# Fitting a helical minibinder to a Bacillaceae immunity protein

The site on this target, an Immunity protein 30 domain-containing protein from Bacillaceae, posed a problem of mixed chemistry. Aromatic, aliphatic and proline side chains lay among acids and bases, so a binder had to cover nonpolar surface while leaving the charged groups either water or a partner.

Target sequence: MHKLFETEINKMESLDIKTFAENAMVAAPASFKEDEDLINYTRKVFVVAEELLENNKIDGNLKDIILTGVLLSDIAYNEDEKYRSIHPFLVRPLLNDVKNDLVPNVYEAILKIVERHEGVNTPIAQLHPQAGSLEHLVAIANVIVRSKNIQINV

Starting binder, 64 residues: MKKEELEKEEYEALMQVSEVVIQLMKAQRNGDPPEVIEELERKKAKLFERIDSLKAVLYPLKYR

The predicted pose of the binder on its target:
Amino acid sequence: MHKLFETEINKMESLDIKTFAENAMVAAPASFKEDEDLINYTRKVFVVAEELLENNKIDGNLKDIILTGVLLSDIAYNEDEKYRSIHPFLVRPLLNDVKNDLVPNVYEAILKIVERHEGVNTPIAQLHPQAGSLEHLVAIANVIVRSKNIQINV
Amino acid sequence: MKKEELEKEEYEALMQVSEVVIQLMKAQRNGDPPEVIEELERKKAKLFERIDSLKAVLYPLKYR
């Protein structure tokens, strides 16, 4: 059995971020791991985000931070339908017990991307990503994947 | 109270309720006693009420 997002995680260059992403996916809820459609959606967002980062010449640790945020964005989506509107903010407490050797600023950067990945649908207006920001790039990737006019093969 | 302070309180309340929601799910999964679950449910309800109150002040046309 292949590890969840093994292909995507293997593209990461930072060993610390790669190890964290691996540990986070082991800890990801069963409700996420069982949802093949949501997993495929996440793979599509990763592909689009990867292309947007390349077009903006973003590489190294910053690329790995953003792409890890993409992989983690929806892991709490199915934990409770009642709290679906805040699901991005459930990720932080879900990961509290995951072994994490990241520098705190890197860990925080990943979680900020997760918490803002739904763009204008983010439940707190101050957390809406600003135009031109890297968090906005992730929100744009999500919009592109949801578009009916674009087919993305994963 | 300044807008920035209310926005910070909104963010902090969202972080707190997210932690309580996860604690509640873990308590339910672990079969914790009903009094633990009731206390977590009470904390959750209070935090969402606080969030709703903050949103009503911050976004009056949206929440009236």

Every structure and every effect described here came from a computational prediction of the complex, not from measurement.

The binder's first helix ran across the target's Phe89, Leu90 and Pro93, while its second helix reached the target's Tyr83 and Pro123. Each candidate was made from the template, meaning the best design up to that point.

## The first helix and the target's flanking loops

With Y11R/M15K/M25A/K44L, predicted affinity fell sharply. In the template, binder Tyr11 rested on target Leu127, Met15 on target Phe89, and Met25 on target Glu79, Asp80 and Tyr83, while binder Lys44 hydrogen-bonded to that same tyrosine. The candidate could not be placed reliably. Bringing charges to nonpolar contacts may have hurt, but no single substitution could be blamed.

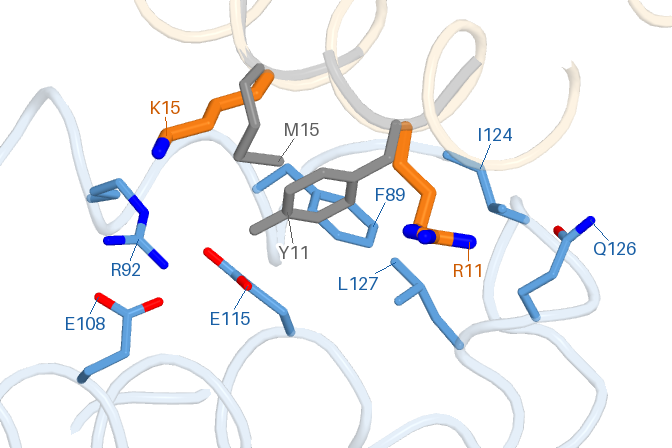
Y11R/M15K is overlaid on the template's pose near target Phe89, Glu115 and Leu127, with old side chains gray, new ones orange and target residues blue. The close-ups each come from a single predicted structure, whose polar contacts are dashed; only those that persist from model to model count as bonds in the text.

Y11S/K44R was predicted to destabilize the complex greatly. Binder Arg44 behaved like the lysine, bonding to target Tyr83 and remaining near the like charge of target Lys82. Binder Ser11, however, lost target Leu127 and only grazed Gln126, and binder Lys55 lost its hydrogen bond to the target's Pro123 backbone. The missing aromatic ring seemed the likelier cause.

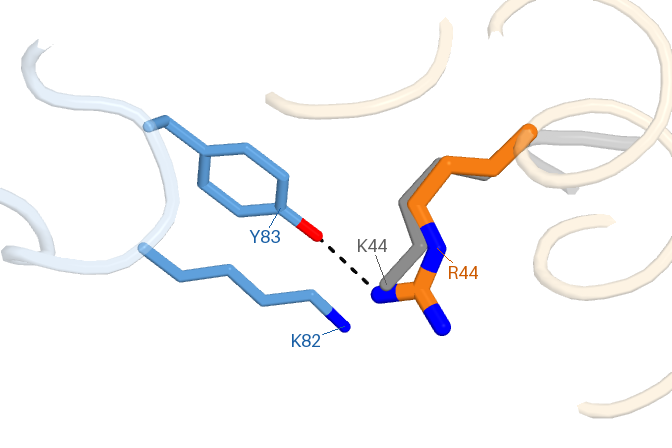
K44R is shown beside target Lys82 and Tyr83.

L14F left predicted affinity essentially unchanged and was not kept. Binder Leu14 had touched target Ile86, Phe89 and Ile124, and the phenylalanine exchanged Phe89 for Pro123. The position apparently had room for a ring without profiting from it.

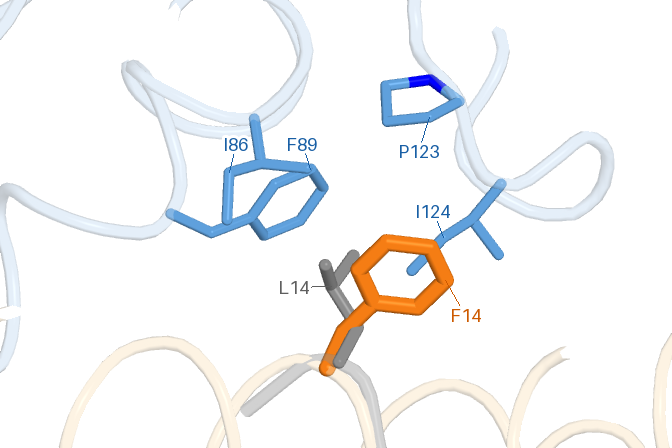
L14F is shown among target Ile86, Phe89, Pro123 and Ile124.

E10S/L14A/R29Y/Y59H brought a steep fall in predicted affinity, and no dependable pose emerged. The substitutions shortened binder Glu10 and Leu14, which both covered target Ile124. They also removed the arginine paired with target Glu79 and the tyrosine lying against target Ala125 and Gln126. Any of these losses could have mattered.

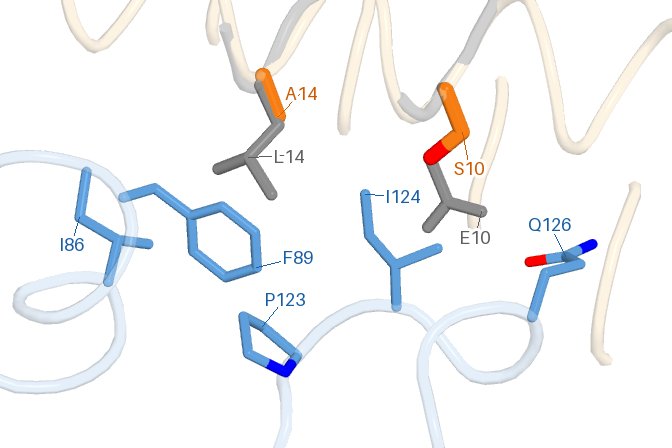
E10S/L14A is overlaid on the template's pose near target Ile86, Phe89 and Ile124.

For E10K/Y11R/M25A/E38R, the prediction was a much less stable complex with no clear arrangement. Binder Glu38 had lacked a steady partner, but the other replaced residues had packed against target Ile124, Leu127 and the loop around Asp80. Lost packing could not be distinguished from the large shift toward positive charge.

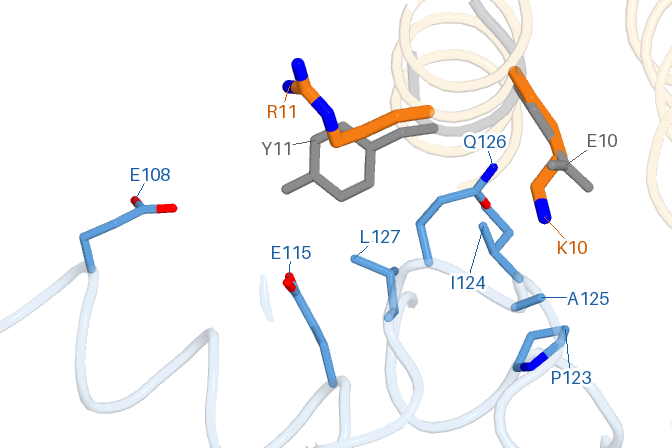
E10K/Y11R is overlaid on the template's pose near target Glu115, Ile124 and Leu127.

## Around target Phe89 and Glu115

M15H/V21I was predicted to stabilize the complex, and this candidate became the template. Binder His15 kept methionine's contact with target Phe89 and added packing and a hydrogen bond to target Glu115. Binder Ile21 met target Tyr83 and Leu90 as valine had, and binder Tyr11 gained contact with Phe89 of the target. A polar ring plausibly suited the boundary between an aromatic residue and an acid, although isoleucine's extra carbon may also have helped.

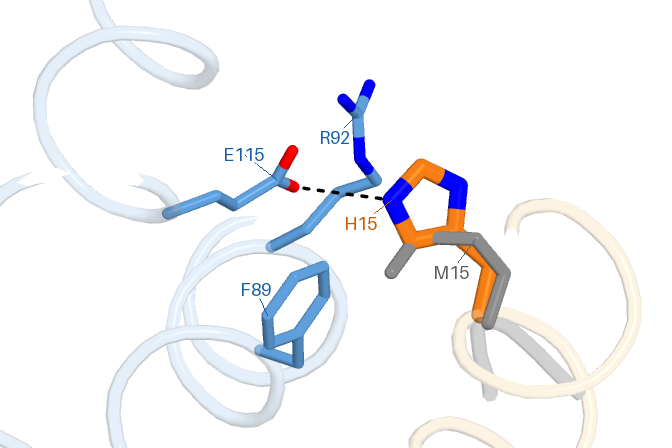
M15H is shown with target Phe89, Arg92 and Glu115.

Predicted affinity fell heavily with L6T/E10L/Y11F/H15F. In the template, binder Tyr11 and His15 both hydrogen-bonded to target Glu115, which phenylalanine side chains cannot do. That offered a reasonable explanation, but the pose was uncertain. The binder had also lost Glu10, which lay on target Ile124, and Leu6, which had no regular partner.

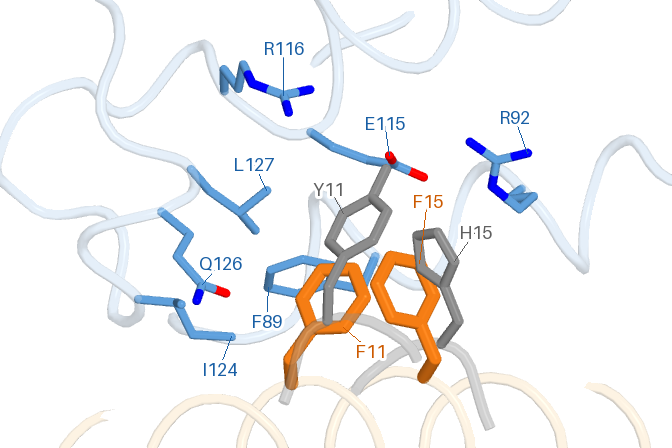
Y11F/H15F is shown near target Phe89, Glu115 and Leu127.

Q28R lowered predicted affinity. Neither glutamine nor arginine at this binder position made lasting contact with the target, and the only change noted was new packing between binder His15 and target Arg92. The contacts did not explain the decline.

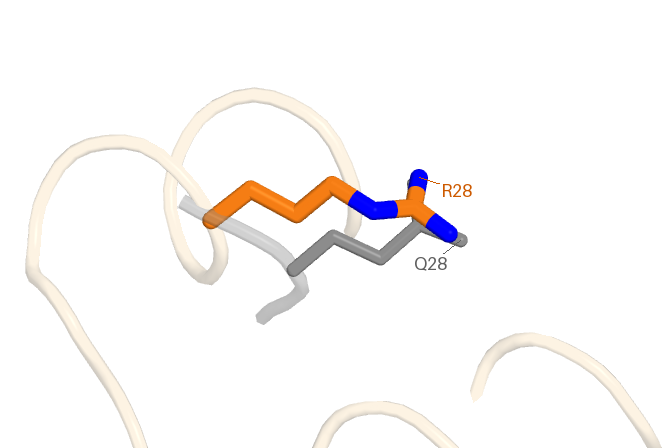
Q28R is shown with no target residue near enough to draw.

## The surface from target Asp80 to Leu94

E7Q/I22Q was predicted to destabilize the complex severely, leaving its geometry unresolved. Binder Glu7 had lain against target Gln126, with a backbone hydrogen bond between them, while binder Ile22 had covered target Leu90, Pro93 and Leu94. A polar amide on that greasy patch looked the more disruptive change, though this pair alone could not establish it.

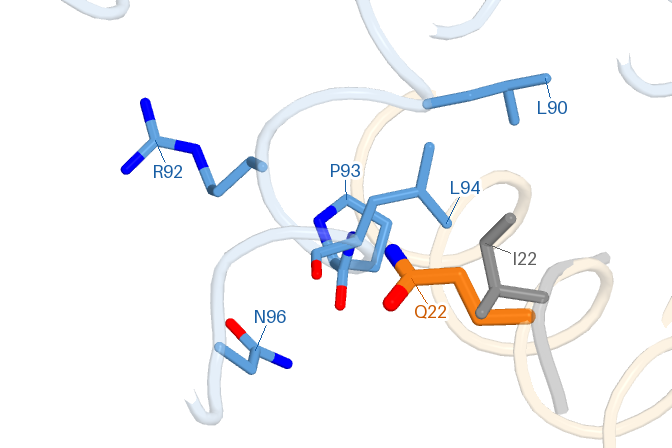
I22Q is overlaid on the template's pose near target Leu90, Pro93 and Leu94.

A large fall in predicted affinity followed I21Y/K55E. Binder Ile21 had fitted against target Tyr83 and Leu90, where tyrosine may have been too bulky. Binder Lys55 had donated a hydrogen bond to the target's Pro123 backbone, something a carboxylate cannot do. Without a trustworthy pose, both explanations stayed open.

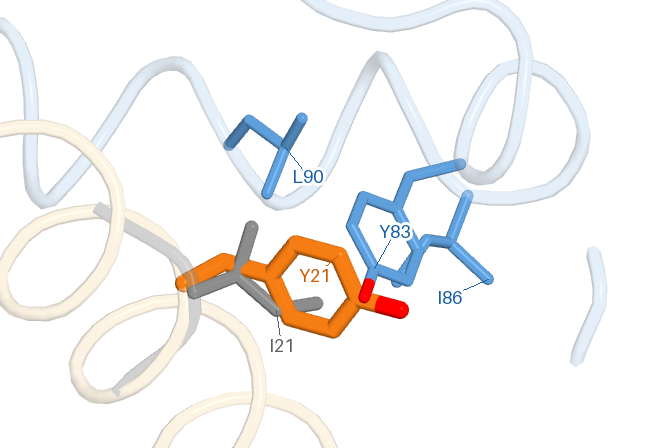
I21Y is overlaid on the template's pose beside target Tyr83, Ile86 and Leu90.

H15W was predicted to destabilize the complex. Binder Trp15 still touched target Phe89 and hydrogen-bonded to Glu115, but its packing moved from target Glu115 to Arg92. A hydrogen-bond donor alone therefore seemed insufficient, and histidine's smaller ring probably fitted better.

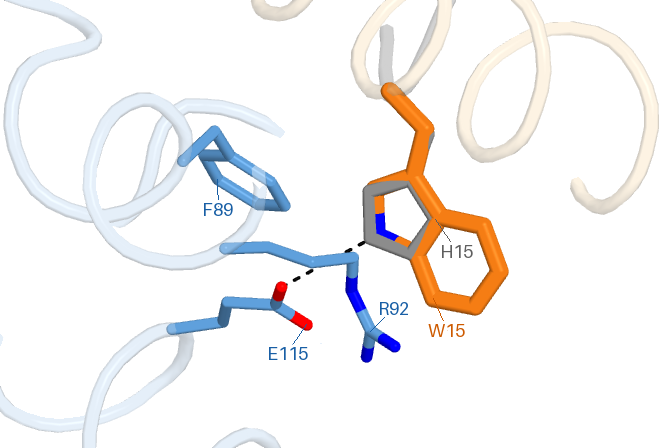
H15W is shown with target Phe89, Arg92 and Glu115.

With I21M/M25N, predicted affinity fell far below the template's. Binder Met21 left target Tyr83 to lie on Leu90 and Pro93, while binder Asn25 gave up target Glu79 and Asp80 and merely brushed Pro93. The whole binder shifted, so that its Arg29 paired with target Asp97, its Ser18 left target Phe89, and its Tyr11 and His15 lost their hydrogen bonds to target Glu115. The replaced residues may have helped hold the helix in register.

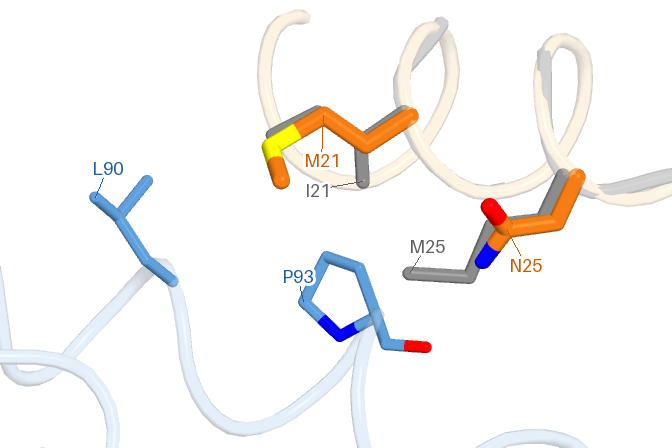
I21M/M25N is shown near target Leu90 and Pro93, with the old binder overlaid on the new pose.

I22Q by itself sharply reduced predicted affinity and gave no convincing placement. The earlier E7Q substitution was thus not needed for a large loss. Target Leu90, Pro93 and Leu94 offered no side-chain partners for an amide, so covering them with glutamine in place of isoleucine probably cost hydration and returned little.

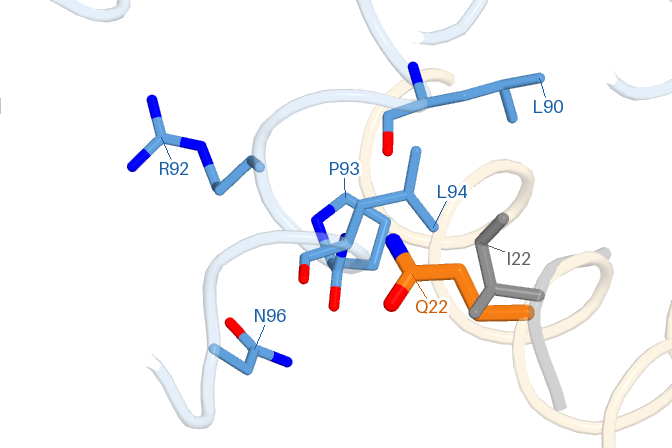
I22Q is overlaid on the template's pose beside target Leu90, Pro93, Leu94 and Asn96.

Predicted affinity rose with M25L, which was carried into the template. Binder Met25 had touched target Glu79 and Asp80, whereas leucine touched only the aspartate, so added contact was not the explanation. Leucine favors helices and has less flexibility to lose on binding, which may have accounted for the gain.

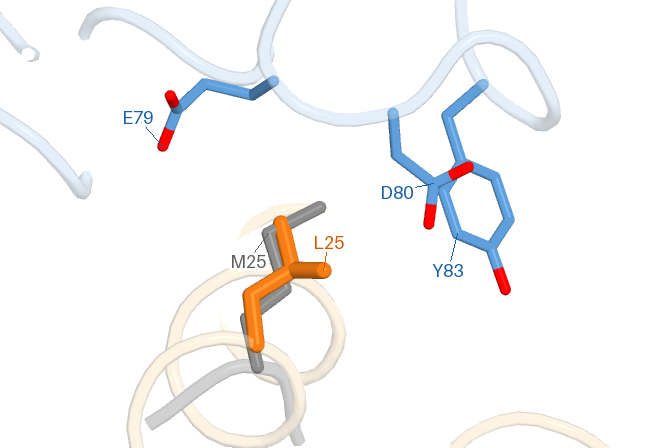
M25L is shown with target Glu79, Asp80 and Tyr83.

## The central patch and its charged rim

L14K/S18K/K26A/F48Y was predicted to weaken the complex greatly, and no reliable structure resulted. Binder Leu14 and Ser18 had sat against the nonpolar cluster around target Phe89, where long, charged lysines would probably be costly to bury. Binder Lys26 had only skimmed target Asp97, and binder Phe48 had leaned on target Tyr83. Their share of the loss could not be separated out.

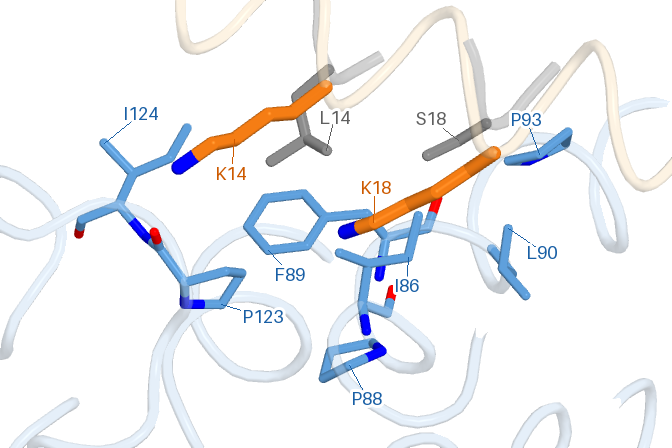
L14K/S18K is overlaid on the template's pose near target Ile86, Phe89, Leu90 and Ile124.

Under E10K/H15K/L25A/R29K, predicted affinity dropped steeply and the binder's position became uncertain. The replaced side chains had engaged target Ile124, Phe89, Glu115, Asp80 and Glu79, spanning most of the site. Lysine could in principle pair with either target glutamate, but complementary charge apparently did not make up for the altered shapes.

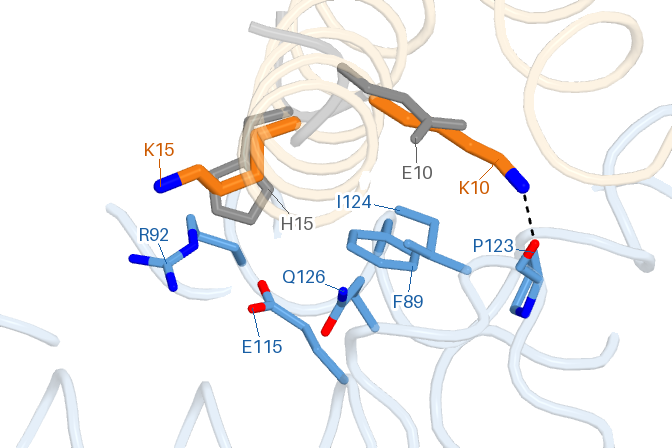
E10K/H15K is shown near target Phe89, Glu115 and Ile124.

L14Y/K44E/L61E/K62E was predicted to stabilize the complex, and all four substitutions entered the template. Binder Glu44 formed a salt bridge with target Lys82, where lysine had faced a like charge, and kept the packing and hydrogen bond to target Tyr83. Binder Tyr14 retained target Ile86, Phe89 and Ile124 and added Pro123. Binder loop positions 61 and 62 had no steady partners before or after.

Elsewhere, binder Ser18 gained a hydrogen bond to the target's Phe89 backbone and contact with its Pro93, while binder Phe48 left target Tyr83. The charge reversal at position 44 was an attractive explanation, since phenylalanine at 14 had been neutral, but no candidate isolated it.

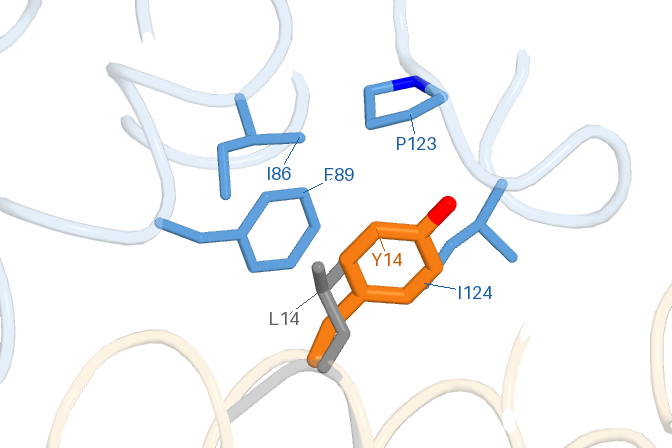
L14Y is shown among target Ile86, Phe89, Pro123 and Ile124.

E19A made no appreciable difference to predicted affinity, so the template kept its glutamate. Binder Glu19 had lightly touched target Pro93 and Asn96, and alanine still grazed the proline. The hydrogen bond from binder Ser18 to the target's Phe89 backbone disappeared, suggesting that neither it nor the glutamate contributed much.

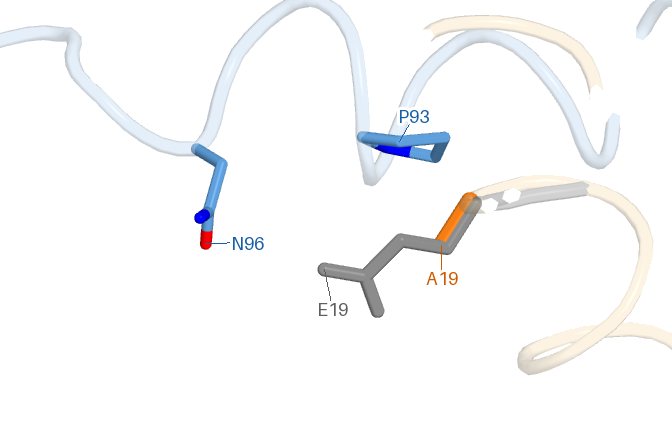
E19A is shown beside target Pro93 and Asn96.

R29Q/Y59N reduced predicted affinity and was not adopted. Binder Arg29 had held target Glu79 through a salt bridge and a hydrogen bond to its backbone, and binder Tyr59 had rested on target Ala125. Neither shorter amide kept a steady contact, and binder Leu25 lost target Asp80. Both ends of the interface seemed to loosen, though their separate costs were unknown.

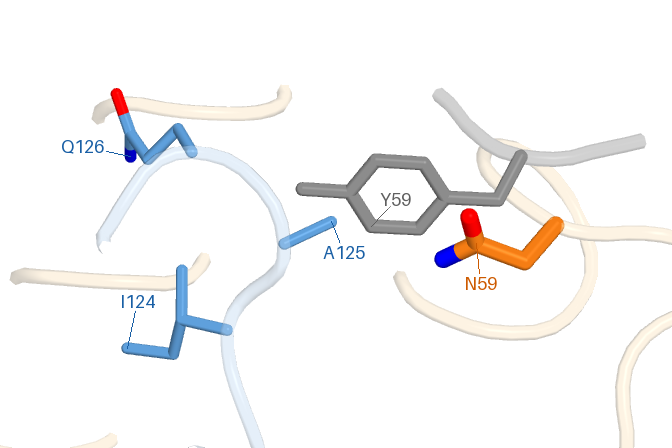
Y59N is shown near target Ile124, Ala125 and Gln126.

## The interface as a whole

The best design carried L14Y/M15H/V21I/M25L/K44E/L61E/K62E. Its interface was modelled with confidence, and its predicted affinity stood far above that of the starting binder.

Final sequence: MKKEELEKEEYEAYHQVSEVIIQLLKAQRNGDPPEVIEELERKEAKLFERIDSLKAVLYPEEYR

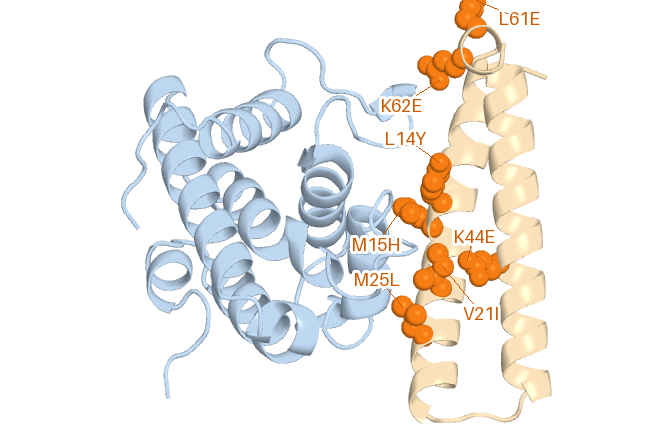
The whole final complex is shown with the target pale blue, the binder pale orange and the side chains that differ from the start as orange spheres.

The predictions favored aliphatic side chains along the binder's first helix: Ile21 against target Tyr83 and Leu90, Ile22 on target Leu90, Pro93 and Leu94, and Leu25 beside target Asp80. Single substitutions supported the choices at 22 and 25 most directly. Around target Phe89, the preferred binder had a small Ser18, a sizeable uncharged residue at 14, and the polar rings of Tyr11 and His15 bonded to target Glu115.

At the rim, the predictions favored binder Arg29 opposite target Glu79 and binder Glu44 opposite target Lys82, with binder Glu7, Glu10, Lys55 and Tyr59 along the target's Pro123 to Gln126 stretch, although this evidence came from combined substitutions. They argued directly against glutamine at binder position 22, tryptophan at 15 and arginine at 28. Less directly, they disfavored positive charges on the nonpolar center and very small side chains at binder positions 11, 14 and 25.